Interviewer: The target is dephospho-CoA kinase from Atopobacter sp. AH10: MRTEKRIDQSRFPFCLEGEKVTSMWKVGLTGGIACGKSTVTAYLKEQGIQVIDADEISHRLMGEDPEIKAALLSHFGEDILDQQADLDRKEIAKRVYASADELSFLNRLMHPRIRQSIEEDLAQLQALGNTLAVIDVPLLFEAHFEDLVDEILVVALPKAMEVERLMARDGIGQDLAEKKIASQLALEEKIARADRVIDNSGTIASTKNQVEAWLKEKEEKHVMS

The starting minibinder is: SLQELIKRADQVNEIFGDEYYQLYLRIVDKFKADEEKAVELFLESVYIDDEEEFEEFFEEILS

In silico complex, binder last:
């Protein structure tokens, strides 16, 4: 069993002899707004864990996916293209700011495609023999992606710290920060649905220790079952 | 409403990123006591395409 010291750059790269080669444990990582999920994902990547980033998928779809581009053009018209015939994000944003119906359209277009991309990435990781993958999904519950994973990990802070960190992150006052927190699924509800909670109220080292302990549980369970 | 506009800004930033997202929030935060004005300034800032004009606008209203 490994200590907390970083020893190995690659973890879960293959199944051990005697285990089912095609089985992969899928973990959804989410958290409260401004709770510091990036500390967790950074450590996971440092430990060689495969992390699928839903935000990166969304941004890639907007920039590169021809079906997304075609759908946006069909809906908004060619005025959303820049001089290079690429999607103009600022122009699309203007349309969404002008009408709530346009946000609904964008979500209906994007959510199924993000889900499909996550499923494709998971299948590829499994085919390569990975036994653990983490999906970093800020809106895991809100987008109803729970059925994609076997385990849910939630990064949490006490409410007062969540407010303070959001104020610092966004450069806003307490009243607006509280309103933004209240507009999302309550952190307490996310915690109630979680299989594991990572407390990010202490030091970075404390957060990393919790993640390492969780990883060691997965390693022991996988190896010794 | 102002609340609806903030929610749209949050979700736009989630979907494809908005490099001015936090600036828009700071404008709203400063003028939130007058929601009609906050909405007006938010939308005015969104429609400024020129970076120098935008920086002047931001400095003027947040100064």
């Amino acid at each position: 069993m490994r200590t907390e010291k970083r020893i190995d750059q690659s973890r879960f790269p293959f199944c051990l002899e005697g285990e089912k080669v095609t089985s992969m444990w899928k973990v959804g990582l989410t958290g409260g707004i401004a709770c510091g999920k990036s500390t967790v994902t950074a450590y996971l990547k440092e430990q060689g864990i495969q992390v699928i980033d839903a935000d990166e998928i969304s941004h890639r779809l907007m920039g590169e996916d021809p079906e997304i581009k075609a759908a946006l053009l069909s809906h908004f018209g060619e005025d959303i293209l820049d001089q290079q015939a690429d999607l103009d994000r600022k122009e699309i944003a203007k349309r969404v700011y002008a009408s709530a119906d346009e946000l609904s359209f964008l979500n209906r277009l994007m959510h199924p495609r993000i889900r499909q991309s996550i499923e494709e990435d998971l299948a590829q990781l499994q085919a390569l023999g990975n036994t653990l993958a983490v999906i970093d999904v800020p809106l895991l519950f809100e987008a109803h992606f729970e059925d994609l994973v076997d385990e849910i990990l939630v990064v949490a802070l006490p409410k007062a710290m969540e407010v303070e960190r959001l104020m610092a992150r966004d450069g806003i006052g307490q009243d607006l920060a509280e309103k933004k927190i209240a507009s999302q699924l309550a952190l307490e509800e996310k915690i109630a649905r979680a299989d594991r909670v990572i407390d990010n109220s202490g030091t970075i080292a404390s957060t990393k220790n919790q993640v390492e302990a969780w990883l060691k549980e997965k390693e022991e369970k996988h190896v010794m079952s | 409403s102002l609340q609806e506009l903030i929610k749209r800004a949050d979700q736009v930033n989630e979907i494809f990123g908005d490099e001015y997202y936090q600036l828009y929030l700071r404008i709203v935060d400063k003028f939130k006591a007058d929601e009609e004005k906050a909405v007006e300034l938010f939308l005015e800032s969104v429609y400024i395409d020129d970076e120098e004009e935008f920086e002047e606008f931001f400095e003027e209203i947040l100064s």

Designer: All structures and outcomes here are computed rather than measured, with binding changes reflecting how a structure prediction model rates each variant's interface.

Interviewer: What do the binder swaps Gln11→Arg and Ile15→Met do?

Designer: Predicted binding is improved, and this variant becomes the reference. Both sit in the first helix. Arg11 gives up glutamine's hydrogen bond to target Asn107 but reaches Leu139 as well as Leu103, plausibly through its longer hydrocarbon stem. Met15 stays against target Leu106 and Met110 while losing Met62. Either swap could be responsible.

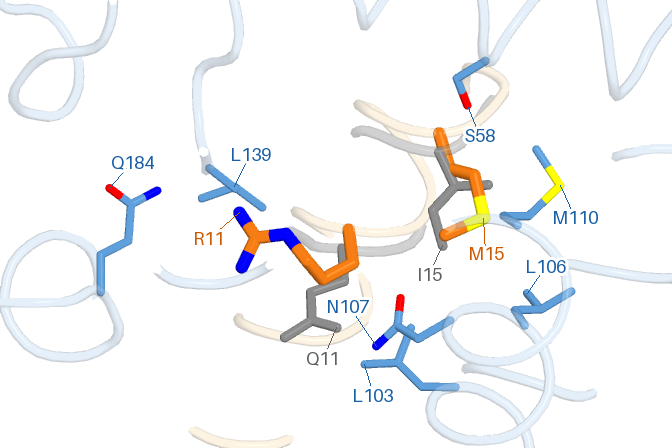
Ile15→Met and Gln11→Arg near target Leu103, Leu106, Met110 and Leu139, with old side chains gray, new ones orange and target residues blue. Dashes in these pictures mark polar contacts in a single prediction; some don't hold up in repeat predictions, and the text doesn't count them.

Interviewer: How about Ile6→Pro, Ala9→Lys and Lys32→Glu?

Designer: That ranks far worse, and the model cannot place the binder reliably. In the reference, Ile6 lies against target Leu176 and Lys180, Ala9 against Tyr97, and Lys32 against Asp175. Proline could disrupt the first helix, lysine could crowd the tyrosine, and glutamate could repel the aspartate, but these are inferences.

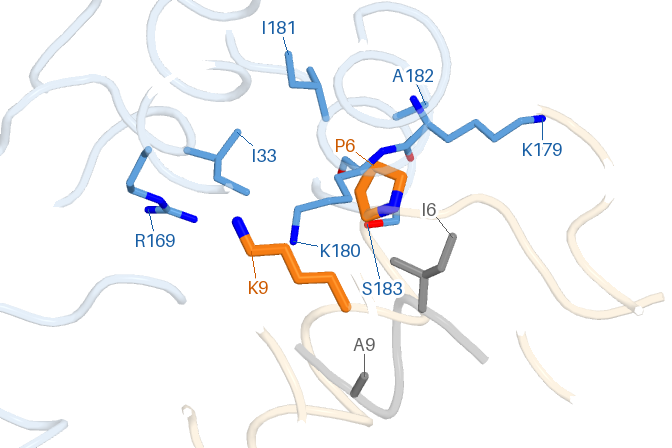
Ile6→Pro and Ala9→Lys laid onto the earlier design's pose, near target Lys179, Lys180 and Ser183.

Interviewer: And Gln3→Ile with Ile6→Leu?

Designer: Predicted binding is essentially unchanged, so the reference stays. Position 3 trades a hydrogen bond to the backbone of target Lys179 for contact with Ser183. Leu6 covers target Leu176 and Lys180 as isoleucine does, consistent with their similar size and hydrophobicity.

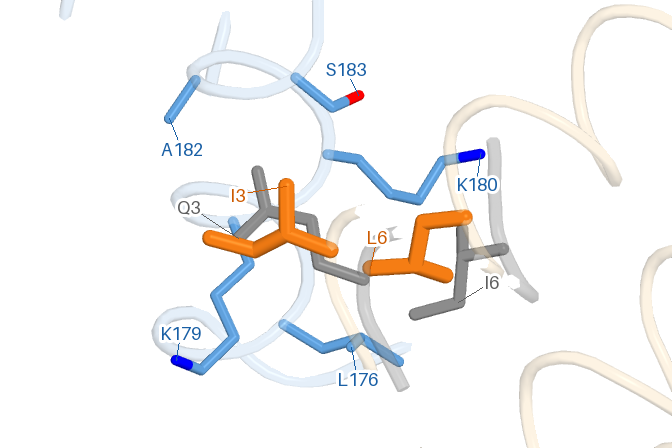
Ile6→Leu and Gln3→Ile beside target Leu176, Lys179, Lys180 and Ser183.

Interviewer: What happens with Leu25→Phe and Tyr47→Trp?

Designer: The pair is predicted to be deleterious. In the second helix, Leu25 rests on target Asp170 and Ile172, whereas phenylalanine leaves both for Leu176. Trp47, in the third helix, meets target Lys94 just as tyrosine does. The ring at 25 may fit poorly, though its effect isn't isolated.

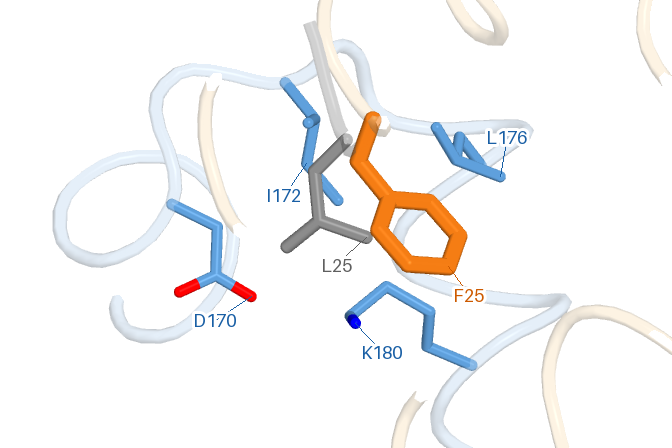
Leu25→Phe among target Asp170, Ile172, Leu176 and Lys180.

Interviewer: What about Gln3→Glu, Ile6→Arg, Leu43→Glu and Tyr47→Arg?

Designer: Predicted binding is sharply reduced, with no dependable binding arrangement. All four introduce charge. The arginines replace residues touching target Lys180 and Lys94, so repulsion is plausible, while Glu43 replaces a leucine that lies against target Tyr97.

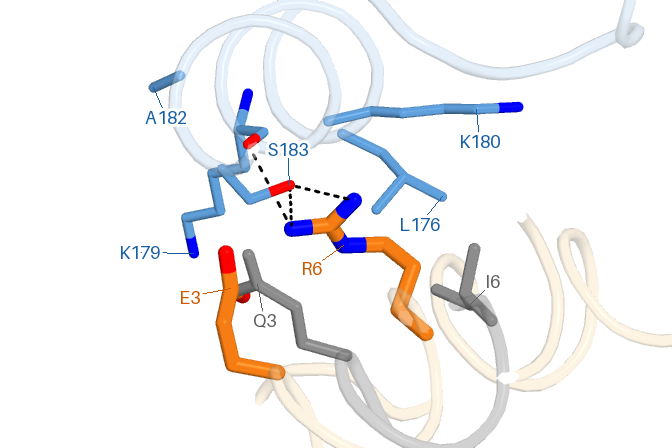
Ile6→Arg and Gln3→Glu near target Leu176, Lys179, Lys180 and Ser183.

Interviewer: And Gln3→Glu with Lys32→Val and Leu43→Asn?

Designer: This ranks better and becomes the reference. Glu3 moves from target Lys179 to Ala182 and Ser183, hydrogen bonding to the serine's backbone. In the loop after the second helix, Val32 keeps target Asp175 and adds Leu176 and Lys179, perhaps because a small hydrophobic group settles there more easily than lysine. Asn43 loses target Tyr97, so that contact appears dispensable.

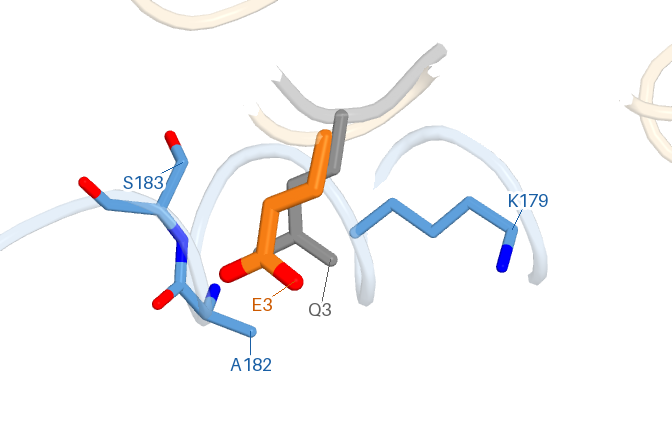
Gln3→Glu beside target Lys179, Ala182 and Ser183.

Interviewer: How do Leu2→Tyr, Tyr20→Pro, Gln22→Ala and Phe42→Ile fare?

Designer: They rank much worse, and the binder's placement becomes uncertain. The reference has Leu2 on target Lys179, Tyr20 on Lys90 and Phe42 on Tyr97, while Gln22 only grazes Asp170. Proline might distort the second helix, and isoleucine removes an aromatic partner for Tyr97, but no single cause is established.

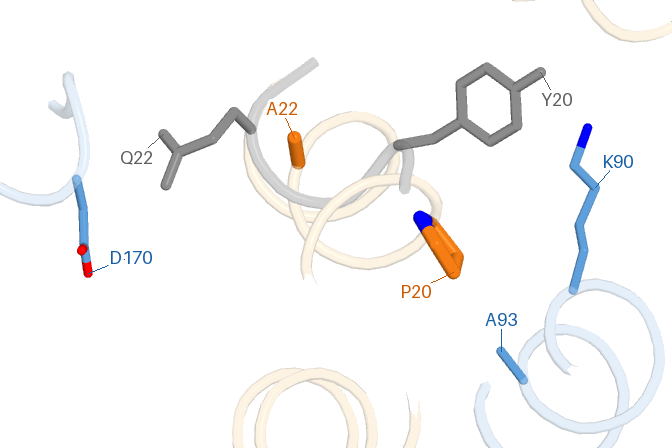
Tyr20→Pro and Gln22→Ala near target Lys90, Ala93 and Asp170.

Interviewer: What comes of Arg8→Gln, Arg11→Gly, Glu14→Ile and Met15→Tyr?

Designer: Predicted binding is reduced. Gly11, lacking a side chain, loses target Leu139 and nearly all contact with Leu103, and it may loosen the first helix. Gln8 hydrogen bonds to the target backbone at Val96 and Ser99 instead of Val96 and Tyr97. Ile14 picks up target Leu139, and Tyr15 adds hydrogen bonds to Asn107 and His111. Meanwhile, binder Phe16 and Asp18 lose their bonds to target Arg89 and Tyr97, so the new contacts come with losses nearby.

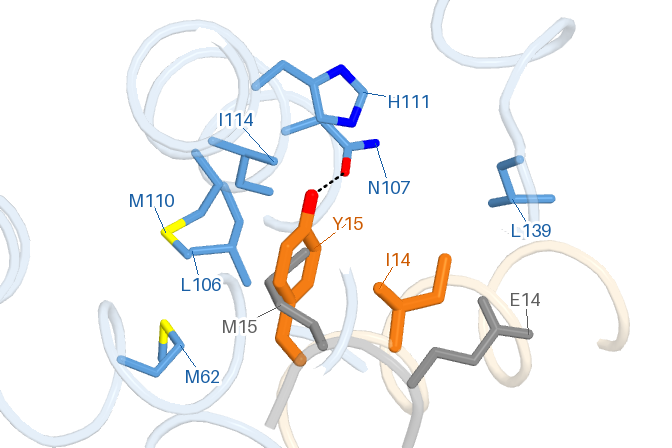
Met15→Tyr and Glu14→Ile near target Leu106, Asn107, Met110, His111 and Leu139.

Interviewer: Suppose the swaps are Leu2→Phe, Glu3→Arg, Asp18→Arg and Val32→Arg?

Designer: That set is predicted to be strongly deleterious, leaving no trustworthy pose. Leu2 and Val32 both touch target Lys179 in the reference, Glu3 sits close by, and Asp18 hydrogen bonds to target Tyr97. Adding three arginines while removing two acids may be a poor match for this lysine-rich surface.

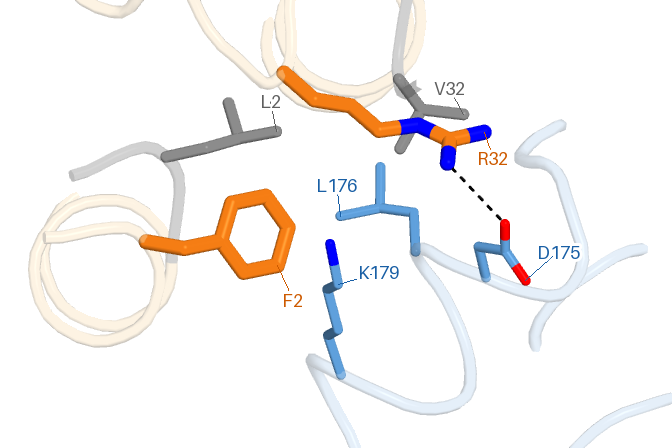
Val32→Arg and Leu2→Phe beside target Asp175, Leu176 and Lys179.

Interviewer: And Arg8→Ser, Arg11→Lys, Phe16→Thr and Asp18→Met?

Designer: The variant ranks far worse, and the model finds no convincing way to dock it. Serine lacks Arg8's reach along target Val96 to Leu103. In the loop after the first helix, threonine is much smaller than the ring lying against target Met62, Arg89 and Ile92, and methionine cannot match Asp18's hydrogen bond. Those likely losses obscure whether lysine is tolerated at 11.

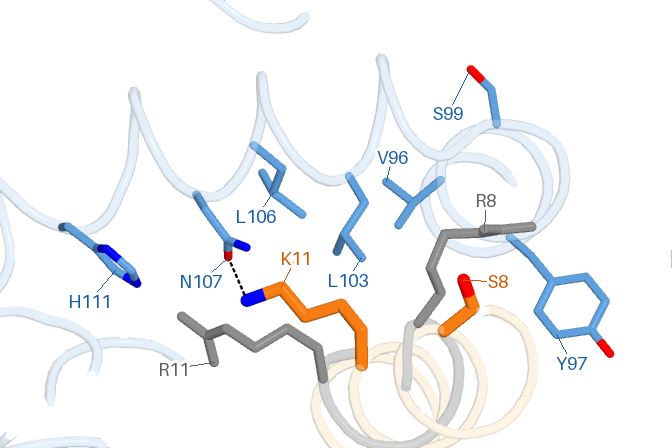
Arg8→Ser and Arg11→Lys near target Val96, Tyr97, Ser99 and Leu103.

Interviewer: What about Phe42→Tyr and Tyr47→Phe?

Designer: Predicted binding is reduced. These swaps add one hydroxyl and remove another in the third helix. Tyr42 still meets target Tyr97, but Phe47 leaves Lys94 and only brushes Ala98. A polar tip at 47 may help beside that lysine, although the hydroxyl at 42 could also be costly.

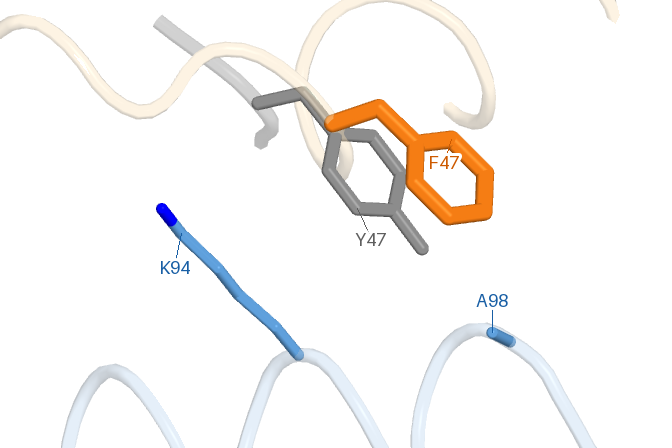
Tyr47→Phe beside target Lys94 and Ala98.

Interviewer: How does Ile6→Asp with Phe42→Val do?

Designer: It ranks worse. Asp6 forms a salt bridge with target Lys180 but gives up Leu176. Val42 hardly reaches target Tyr97, and binder Val12 and Val46 lose that ring too. I infer that the charge pair doesn't make up for the lost hydrophobic contact.

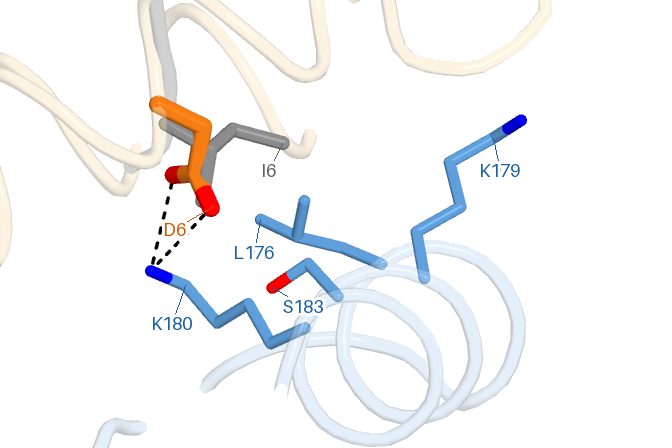
Ile6→Asp near target Leu176, Lys179 and Lys180.

Interviewer: Take Ile6→Leu, Tyr20→Lys, Val28→Leu and Tyr47→Gln.

Designer: Together they are predicted to be beneficial, and all four carry forward in a new reference. Leu6 adds target Lys179 to Leu176 and Lys180, Leu28 stays on Leu176, and polar Gln47 keeps Lys94. Lys20 sits near target Lys90, a like-charge pairing that wouldn't explain a gain. However, binder Glu51 now forms a salt bridge with Lys90, and Glu35 reaches target Lys179. Leu6 also appears in an earlier neutral variant, so I wouldn't credit it alone.

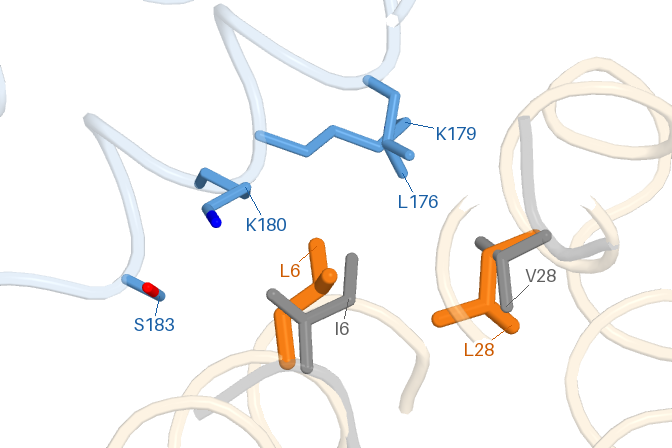
Ile6→Leu and Val28→Leu beside target Leu176, Lys179 and Lys180.

Interviewer: What do Glu3→Ile and Glu51→Asp do?

Designer: They are predicted to be about neutral, and the reference is kept. Ile3 sits more fully against target Lys179, Ala182 and Ser183, which Glu3 now only skims. In the fourth helix, the shorter Asp51 loses the salt bridge to target Lys90. The effects may cancel, or both may be small.

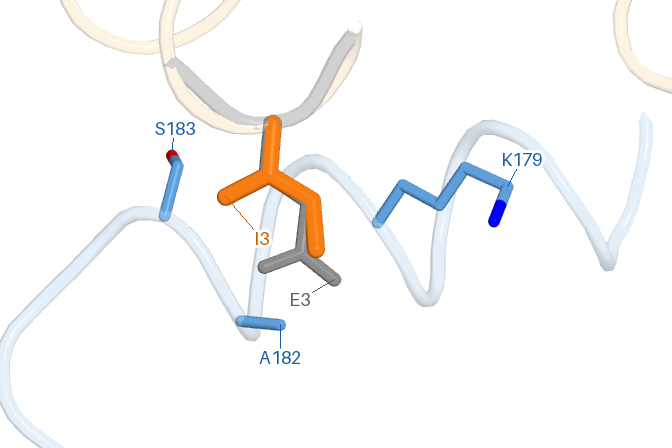
Glu3→Ile next to target Lys179, Ala182 and Ser183.

Interviewer: And Glu3→Asp, Leu28→Ala, Glu35→Tyr and Val46→Ile?

Designer: Predicted binding is greatly reduced. Asp3 has no stable target contact, and Ala28 offers target Leu176 less hydrophobic surface. Tyr35 replaces a salt bridge to target Lys179 with a hydrogen bond, while Ile46 keeps Tyr97 but loses Lys94. Binder Leu6 also slips off target Lys180. Several modest losses may be adding up.

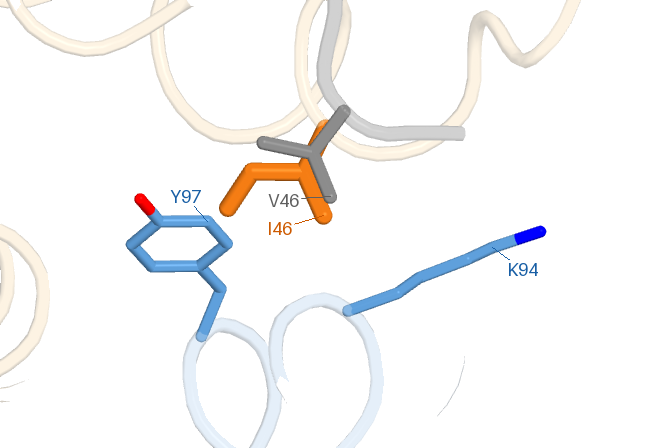
Val46→Ile beside target Lys94 and Tyr97.

Interviewer: What about Leu6→Phe, Met15→Glu and Phe16→Tyr?

Designer: That ranks far worse. Phe6 and Tyr16 keep their predecessors' neighbors, though Tyr16 loses the backbone hydrogen bond to target Arg89. Glu15 leaves target Leu106 and hydrogen bonds to Ser58 and His59, and binder Arg11 loses target Leu139. A charge at 15 plausibly suits this hydrophobic patch poorly, but the larger side chains could contribute.

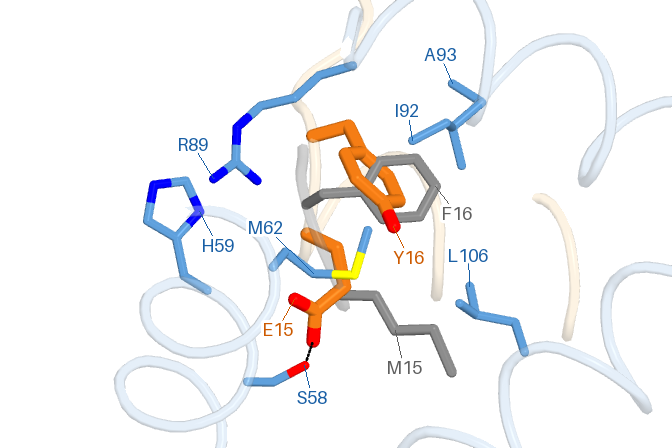
Phe16→Tyr and Met15→Glu among target Ser58, His59, Met62, Arg89, Ile92 and Leu106.

Interviewer: And Arg8→Glu with Phe16→His?

Designer: Predicted binding is reduced. Glu8 keeps only target Leu103, losing arginine's hydrogen bonds to the Val96 and Tyr97 backbone, whose carbonyls need a donor. The smaller, more polar His16 retains target Met62 and Arg89 but loses Ile92 and Ala93. Either loss could matter.

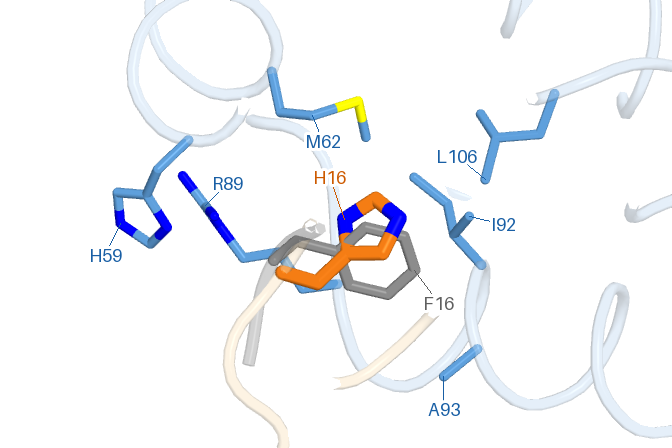
Phe16→His near target Met62, Arg89, Ile92 and Ala93.

Interviewer: Which design is best overall?

Designer: It combines Gln3→Glu, Ile6→Leu, Gln11→Arg, Ile15→Met, Tyr20→Lys, Val28→Leu, Lys32→Val, Leu43→Asn and Tyr47→Gln. It ranks far better than the start, with a confidently predicted interface.

Its sequence is: SLEELLKRADRVNEMFGDEKYQLYLRILDKFVADEEKAVELFNESVQIDDEEEFEEFFEEILS

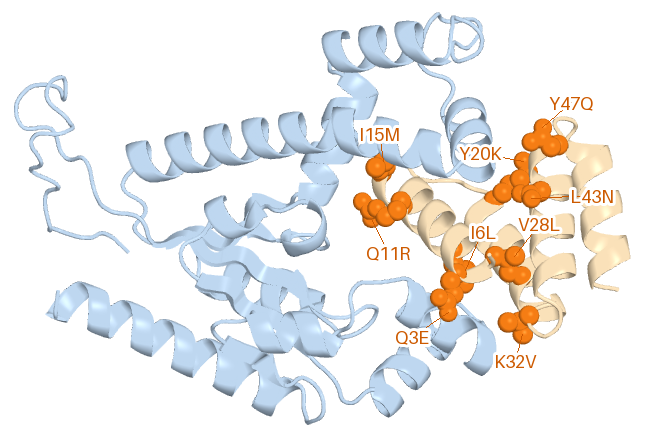
The final complex, with the target pale blue, the binder pale orange and side chains that differ from the start as orange spheres.

Interviewer: What does this target want from a binder?

Designer: The swaps come in groups, so each preference is an inference. The predictions favor hydrophobic contact in three areas. Binder Leu6, Leu25, Leu28 and Val32 cover the target stretch from Asp170 to Lys180, centered on Leu176. Binder Val12, Tyr24, Phe42 and Val46 surround target Tyr97. Binder Met15 meets target Leu106, with Phe16 against Met62 and Ile92.

They also favor long side chains at 8 and 11, with Arg8 donating hydrogen bonds to the target backbone and Arg11 reaching Leu103 and Leu139. Around the hydrophobic areas, binder Asp10, Glu35, Asp49 and Glu51 pair with target lysines, and Asp18 bonds to Tyr97. Position 47 accepts polar glutamine, and position 3 is fairly tolerant.

They argue against proline in the helices, charge at 6 or 15, several added arginines facing the target's lysines, and smaller side chains at 8, 16, 28 or 42. Variants that bring in larger aromatic groups rank worse too, so the predictions favor keeping aliphatic side chains at 6, 15 and 25.